# Side-chain changes in a minibinder against a hydrogenase maturation protease

The surface covered by the binder lay on a hydrogenase maturation protease from Chloroflexota and comprised short helical segments and neighbouring loops. It presented prolines, phenylalanines, a methionine and a valine alongside several acidic side chains. All structures and binding changes described here came from computation, and none was observed experimentally.

Target sequence: MEDCKTPSSFFVMNDVLLIGYGNPLRGDDGIGWAVAERMAEGKTAVSMQTITQHQLLPEHAEPISQAKLVIFVDAAVGETPGAIQCEPVQPIPPQPGAFTHHLTPAGLLSMAQDVFDHCPPAYLFTIIGAAFEFSEEISPLLQQKLPELLEKIEAVAG

Starting binder, 66 residues: LGFVDKLQKLVDALQSGKSKNFARDLDQARKLQKILAYIAKHSGDPDDIRAAKRFKKAVKELAKRA

Folding the sequences together gives this model.
Amino acid sequence: MEDCKTPSSFFVMNDVLLIGYGNPLRGDDGIGWAVAERMAEGKTAVSMQTITQHQLLPEHAEPISQAKLVIFVDAAVGETPGAIQCEPVQPIPPQPGAFTHHLTPAGLLSMAQDVFDHCPPAYLFTIIGAAFEFSEEISPLLQQKLPELLEKIEAVAG
Amino acid sequence: LGFVDKLQKLVDALQSGKSKNFARDLDQARKLQKILAYIAKHSGDPDDIRAAKRFKKAVKELAKRA
């Protein structure tokens, strides 16, 4: 066995794909971008490729089909700001109107499966946002929760 | 669908001989064309269907030049 902590062959970029999506100009709706930035900065134990975008796009289906694991990160709206949720995602064919406004992780996985013949295991991490007003900064609450969110993501990826 | 603009640019470059790597750009165009065909099938939008047919013909014709 090579070094199981940091095998160089497992740092090849197709093992884990993280997609952080949302509007980074709308406060906590930018949490997926913040996660992606942190993973790019401190990723010595887990090799990840990252994508950031305002919304999931149909062309994301190709890099998804090439990954061994996909992690989606998004904000949610709800009653308990800061609450973190992680759920496995299964492919579900998108509705006709989803390609311009409402493409979901499940729809994108279905495209990867149907167009490119591979649907990897996938997880969606969400965190309930505290503030969504026009701001380039994540709320103090979510900044405080970010280390926990990163730890949970790394536990799933590792 | 912003990737349609990328597909158009790829097809234009391939057709005009301005592609710096024909095989790579053709491969990328095929992938984007397959995505567009999937979208057209599932949306049923007449504009998407027409675009999917147009790009399918263009990619097929370009493939004969490889």

The binder's second helix supplied most of the initial contacts, through Lys31, Ile35, Tyr38, Ile39 and His42, with Leu1 and Phe3 contributing from the N-terminal end. Each trial changed the parent sequence, meaning the best binder so far, and was compared with it.

## Leu1His, Phe3Ala and Lys34Arg

With Leu1His, Phe3Ala and Lys34Arg, computed binding fell sharply, and no reliable complex was predicted. In the parent, Leu1 had rested on target Phe99 and Thr100, Phe3 had covered target Pro58 and Glu59, and Lys34 had only grazed target Val115. Losing two hydrophobic contacts was a plausible cause, although their effects could not be separated.

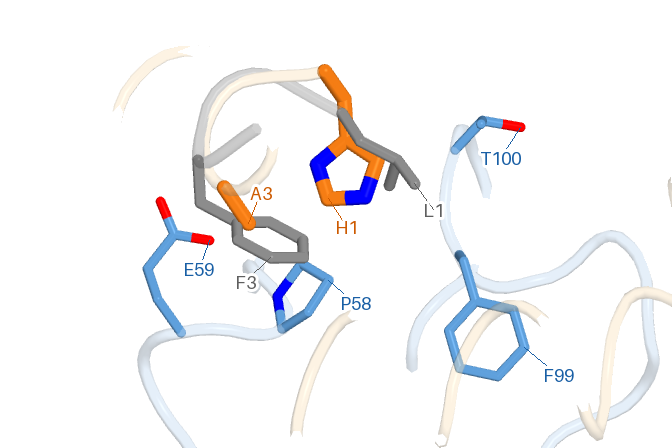
Leu1His and Phe3Ala, laid onto the parent's pose near target Pro58, Glu59, Phe99 and Thr100, with old side chains gray, new ones orange and target residues blue. These views use one predicted model apiece and draw its polar contacts as dashes; the discussion ignores those that don't recur across predictions.

## Ile35Thr

Ile35Thr made the binder far less likely to bind, by the model, and left its placement uncertain. The isoleucine had lain against target Pro58, Glu59 and Phe116. Threonine retains the branched shape but is smaller and carries a hydroxyl, suggesting that this site needed nonpolar bulk.

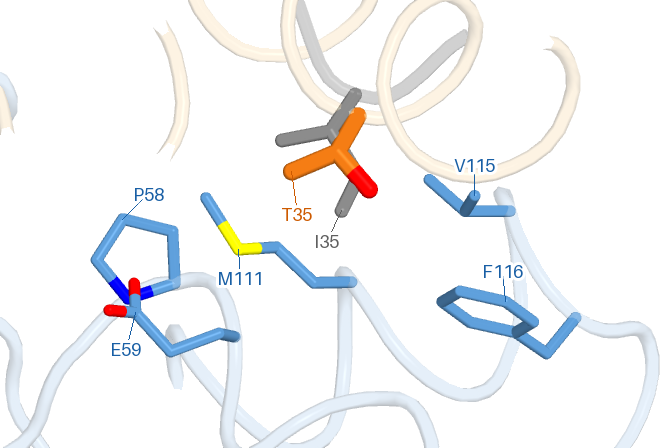
Ile35Thr beside target Pro58, Glu59 and Phe116.

## Leu1Glu, Lys31His and His42Phe

The combination of Leu1Glu, Lys31His and His42Phe was computed to be strongly unfavorable. Glu1 lost the leucine's target contacts, and His31 replaced a salt bridge to target Glu62 with a hydrogen bond. Phe42 lay on target Pro94 instead of Phe99, making a backbone hydrogen bond to target Gly97. Binder Tyr38 gained a hydrogen bond to target Ser110, but binder Asp27 approached the like-charged Glu62. That repulsion and the lost Phe99 packing may have outweighed the new bonds.

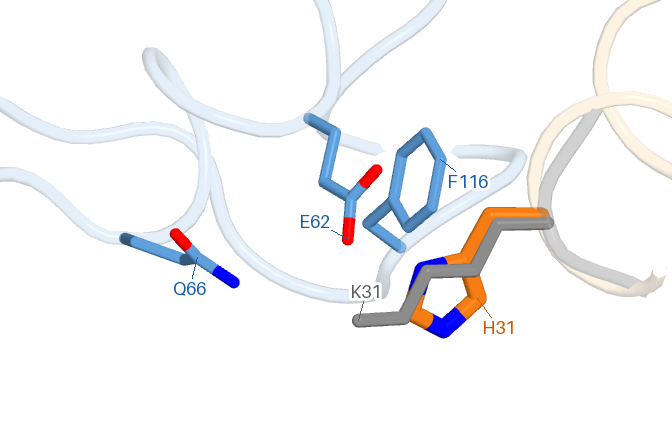
Lys31His near target Glu62, Gln66 and Phe116.

## Ile35Tyr, Tyr38Leu and Ile39Leu

Computed binding dropped steeply with Ile35Tyr, Tyr38Leu and Ile39Leu, and the model found no dependable arrangement. Tyr38 had spanned target Phe99, Met111, Asp114 and Val115, while Ile39 had bridged target Pro58 and Phe99. The replacements remained largely hydrophobic, so shape probably mattered somewhere among these three positions.

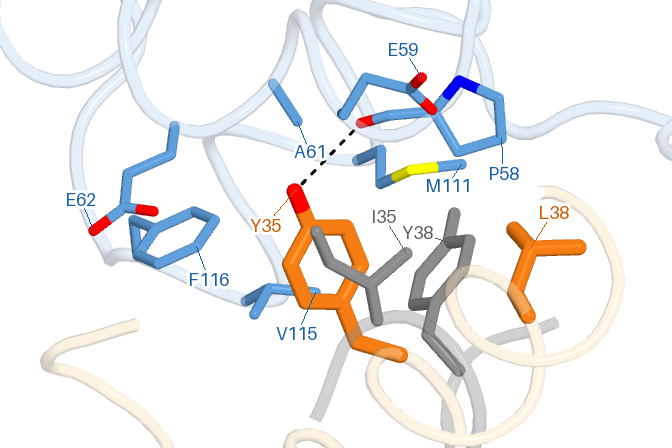
Ile35Tyr and Tyr38Leu near target Pro58, Met111, Val115 and Phe116.

## Phe3Asn

Phe3Asn alone was computed to be highly unfavorable, with no trustworthy binding geometry. An aromatic ring can lie flat against a proline, and the small polar amide was probably a poor substitute over target Pro58 and Glu59.

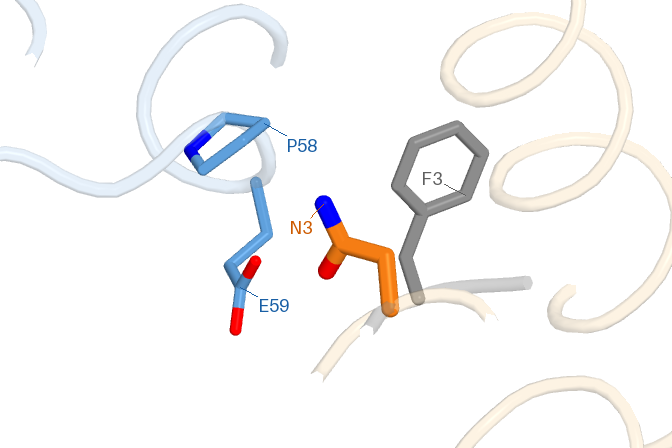
Phe3Asn beside target Pro58 and Glu59.

## Leu1Ile, Ile35Lys and Tyr38Met

A variant carrying Leu1Ile, Ile35Lys and Tyr38Met was much less likely to bind, by the model, which could not place it reliably. Although Leu1Ile was chemically conservative, the other changes put a charge where isoleucine had met target Pro58 and Phe116 and removed the broad tyrosine ring. Either could have accounted for the decline.

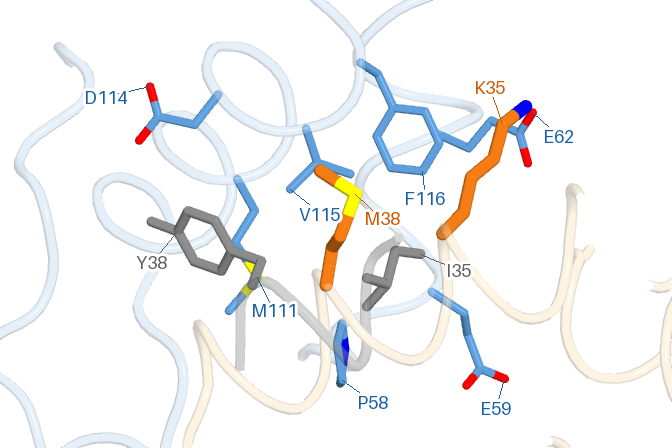
Tyr38Met and Ile35Lys near target Pro58, Met111, Val115 and Phe116.

## His42Glu

His42Glu lowered computed binding greatly. Glutamate still touched target Phe99, as histidine had, while binder Leu1 lost its contact with that ring. A carboxylate beside an aromatic surface may have been costly to desolvate, though the contacts alone did not explain so large a fall.

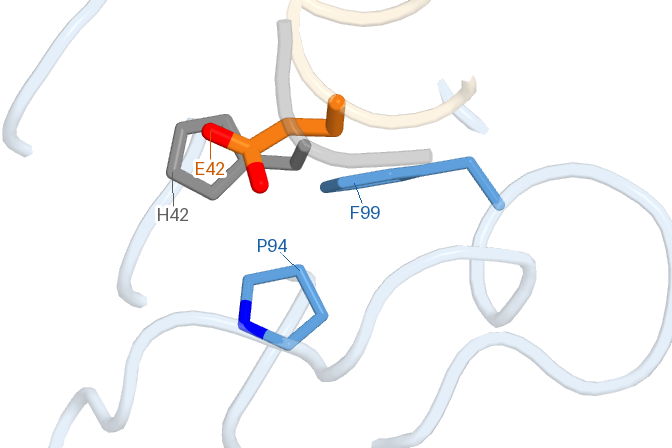
His42Glu near target Pro94 and Phe99.

## Gln28Arg, Tyr38Leu and Ile39Asp

Together, Gln28Arg, Tyr38Leu and Ile39Asp were computed to be very unfavorable, yielding no well-defined complex. Gln28 had made no persistent target contact. The likelier causes were the smaller side chain at position 38 and the acid introduced where Ile39 had met target Pro58 and Phe99.

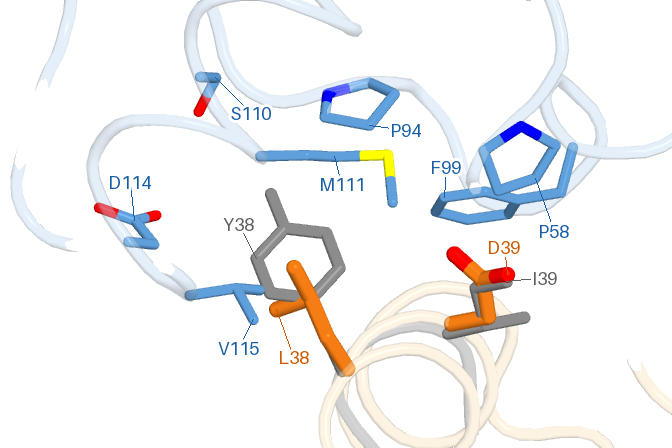
Tyr38Leu and Ile39Asp, laid onto the parent's pose near target Pro58, Phe99, Met111 and Val115.

## Lys31Asp

Lys31Asp left computed binding essentially unchanged. The salt bridge to target Glu62 became a close approach of like charges, while packing on target Glu62 and Phe116 persisted and binder Leu1 left target Phe99. Tolerance of a charge reversal implied that the salt bridge had contributed little. The starting sequence remained the parent.

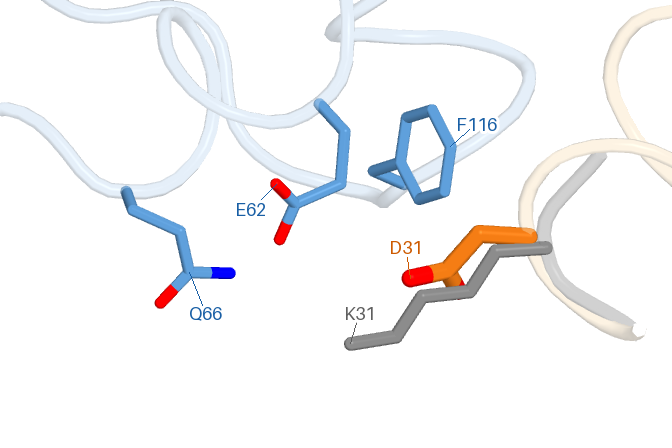
Lys31Asp near target Glu62, Gln66 and Phe116.

## Asp25Glu, Leu32Tyr and Ala66Gln

Asp25Glu, Leu32Tyr and Ala66Gln were jointly computed to be neutral and were not retained. Positions 25 and 66 made no lasting target contact before or after. Tyr32 settled against target Glu59, which leucine had only brushed; binder Lys6 formed a salt bridge to that glutamate, and binder Tyr38 hydrogen-bonded to target Ser110. These additions brought no evident predicted benefit.

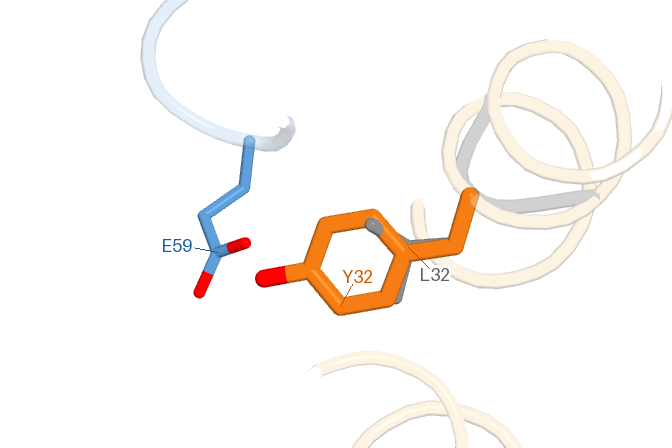
Leu32Tyr beside target Glu59.

## His42Val

Computed binding went up with His42Val, and this variant became the parent sequence. Valine kept the histidine's contact with target Phe99 and added target Pro94, although binder Leu1 again left Phe99. Given the glutamate result, a compact nonpolar side chain appeared to suit the space between these two rings.

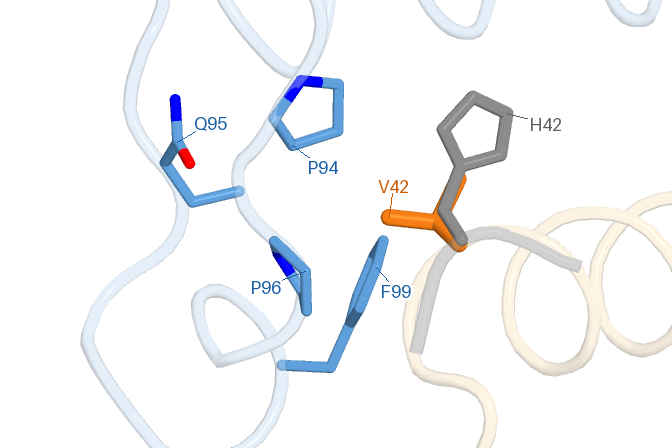
His42Val near target Pro94, Gln95, Pro96 and Phe99.

## Asn21Asp, Lys31Ser and Leu32Trp

Adding Asn21Asp, Lys31Ser and Leu32Trp made the binder more likely to bind, by the model, and all three were carried forward with Val42. Position 21 stayed out of contact. Ser31 exchanged the salt bridge to target Glu62 for a hydrogen bond and still touched target Phe116. Trp32 lay against target Glu59, which binder Ile35 no longer contacted. Binder Lys6 paired with Glu59, and binder Gln28 hydrogen-bonded to Glu62.

Fuller engagement of the two glutamates may have helped, but no single change could be credited. Similar Glu59 contacts had accompanied Leu32Tyr without a predicted gain.

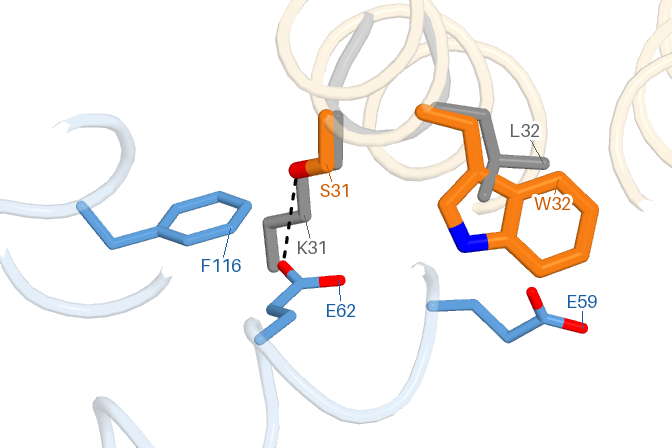
Lys31Ser and Leu32Trp near target Glu59, Glu62 and Phe116.

## Lys34Arg

Lys34Arg had no appreciable effect on computed binding and was set aside. Where lysine had scarcely reached target Val115, arginine lay against it and hydrogen-bonded to its backbone. The cost of ordering a flexible side chain may have offset these contacts.

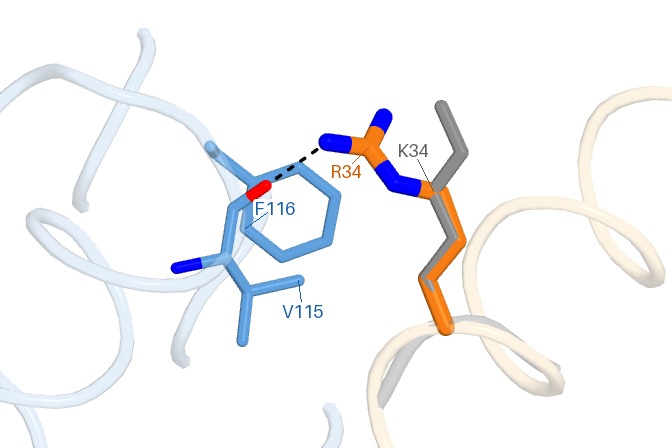
Lys34Arg beside target Val115 and Phe116.

## Phe3Arg, Trp32Lys and Ile39Val

Computed binding went down with Phe3Arg, Trp32Lys and Ile39Val. Arg3 kept contact with target Pro58 and formed a salt bridge to target Glu59, and Val39 still reached target Pro58 and Phe99. However, Lys32 lost the tryptophan's contact with Glu59, and the links from binder Lys6 and Gln28 to the target glutamates disappeared. Extra packing by binder Lys34 and Ile35 apparently did not compensate for these losses or for the removal of two aromatic side chains.

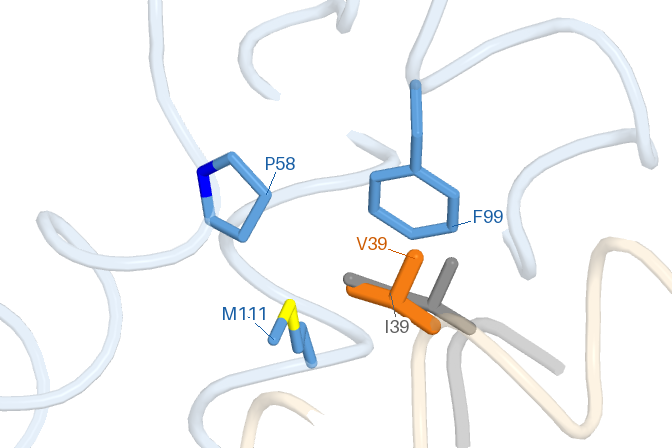
Ile39Val near target Pro58, Phe99 and Met111.

## Gln33Tyr

With Gln33Tyr, the binder was about as likely to bind, by the model, and the parent was kept. Neither side chain made a sustained target contact, consistent with a position outside the interface.

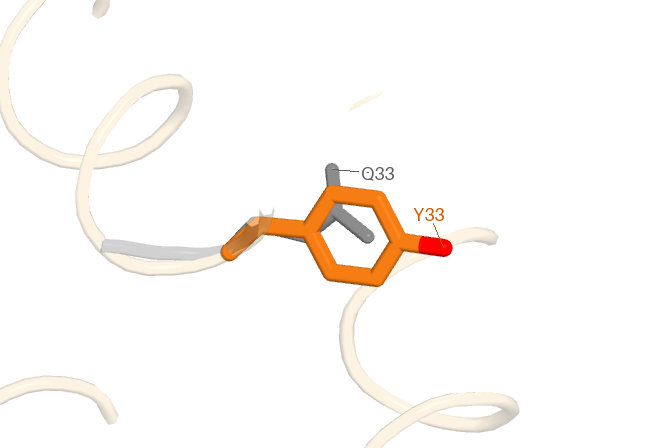
Gln33Tyr, with no target residue close enough to be drawn.

## Ile35Phe, Tyr38Met and Ser43Met

Ile35Phe, Tyr38Met and Ser43Met caused a large fall in computed binding, and no credible complex emerged. In this parent, Ile35 had contacted target Pro58 and Phe116, Tyr38 had extended to target Pro94 as well as its earlier partners, and Ser43 had only skimmed target Pro96. Disrupted packing at positions 35 and 38 was the most plausible explanation.

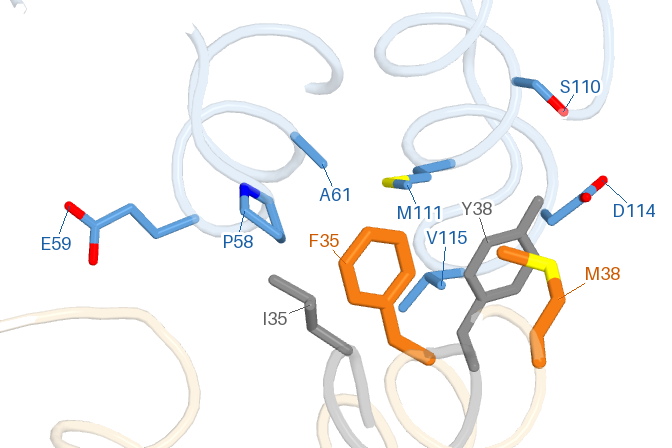
Tyr38Met and Ile35Phe near target Pro58, Met111, Asp114 and Val115.

## The resulting design and the target's preferences

The best design carried Asn21Asp, Lys31Ser, Leu32Trp and His42Val. It had a confidently modelled interface and was far more likely to bind, by the model, than the starting sequence.

Final binder: LGFVDKLQKLVDALQSGKSKDFARDLDQARSWQKILAYIAKVSGDPDDIRAAKRFKKAVKELAKRA

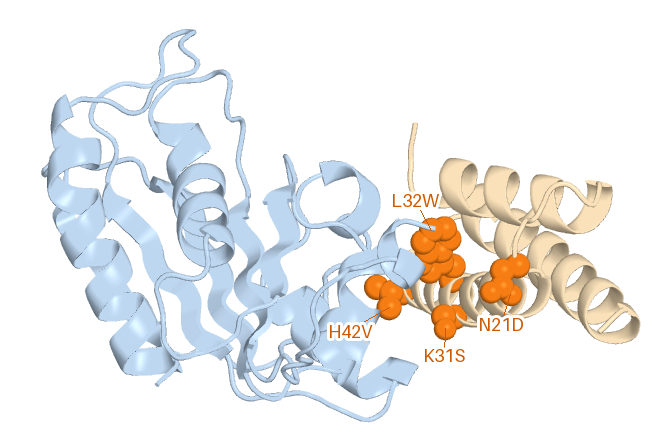
The final complex, with the target pale blue, the binder pale orange and side chains that differ from the start as orange spheres.

The predictions favored close nonpolar packing over target Pro58, Pro94, Phe99, Met111, Val115 and Phe116. The clearest evidence supported an aromatic ring at binder position 3, isoleucine at 35 and a compact hydrophobic residue such as valine at 42. Retaining binder Tyr38 and Ile39 was also favored, although neither was changed alone.

Around target Glu59 and Glu62, the predictions favored binder Trp32 and the hydrogen-bonding Ser31, supported by Lys6 and Gln28, but only as a combination. A positive charge at binder position 31 appeared dispensable, and additional contacts did not necessarily raise computed binding. The changes to avoid, by the model, were small polar residues at binder positions 3 and 35, an acid at 42, and simultaneous reshaping of the side chains at 35, 38 and 39.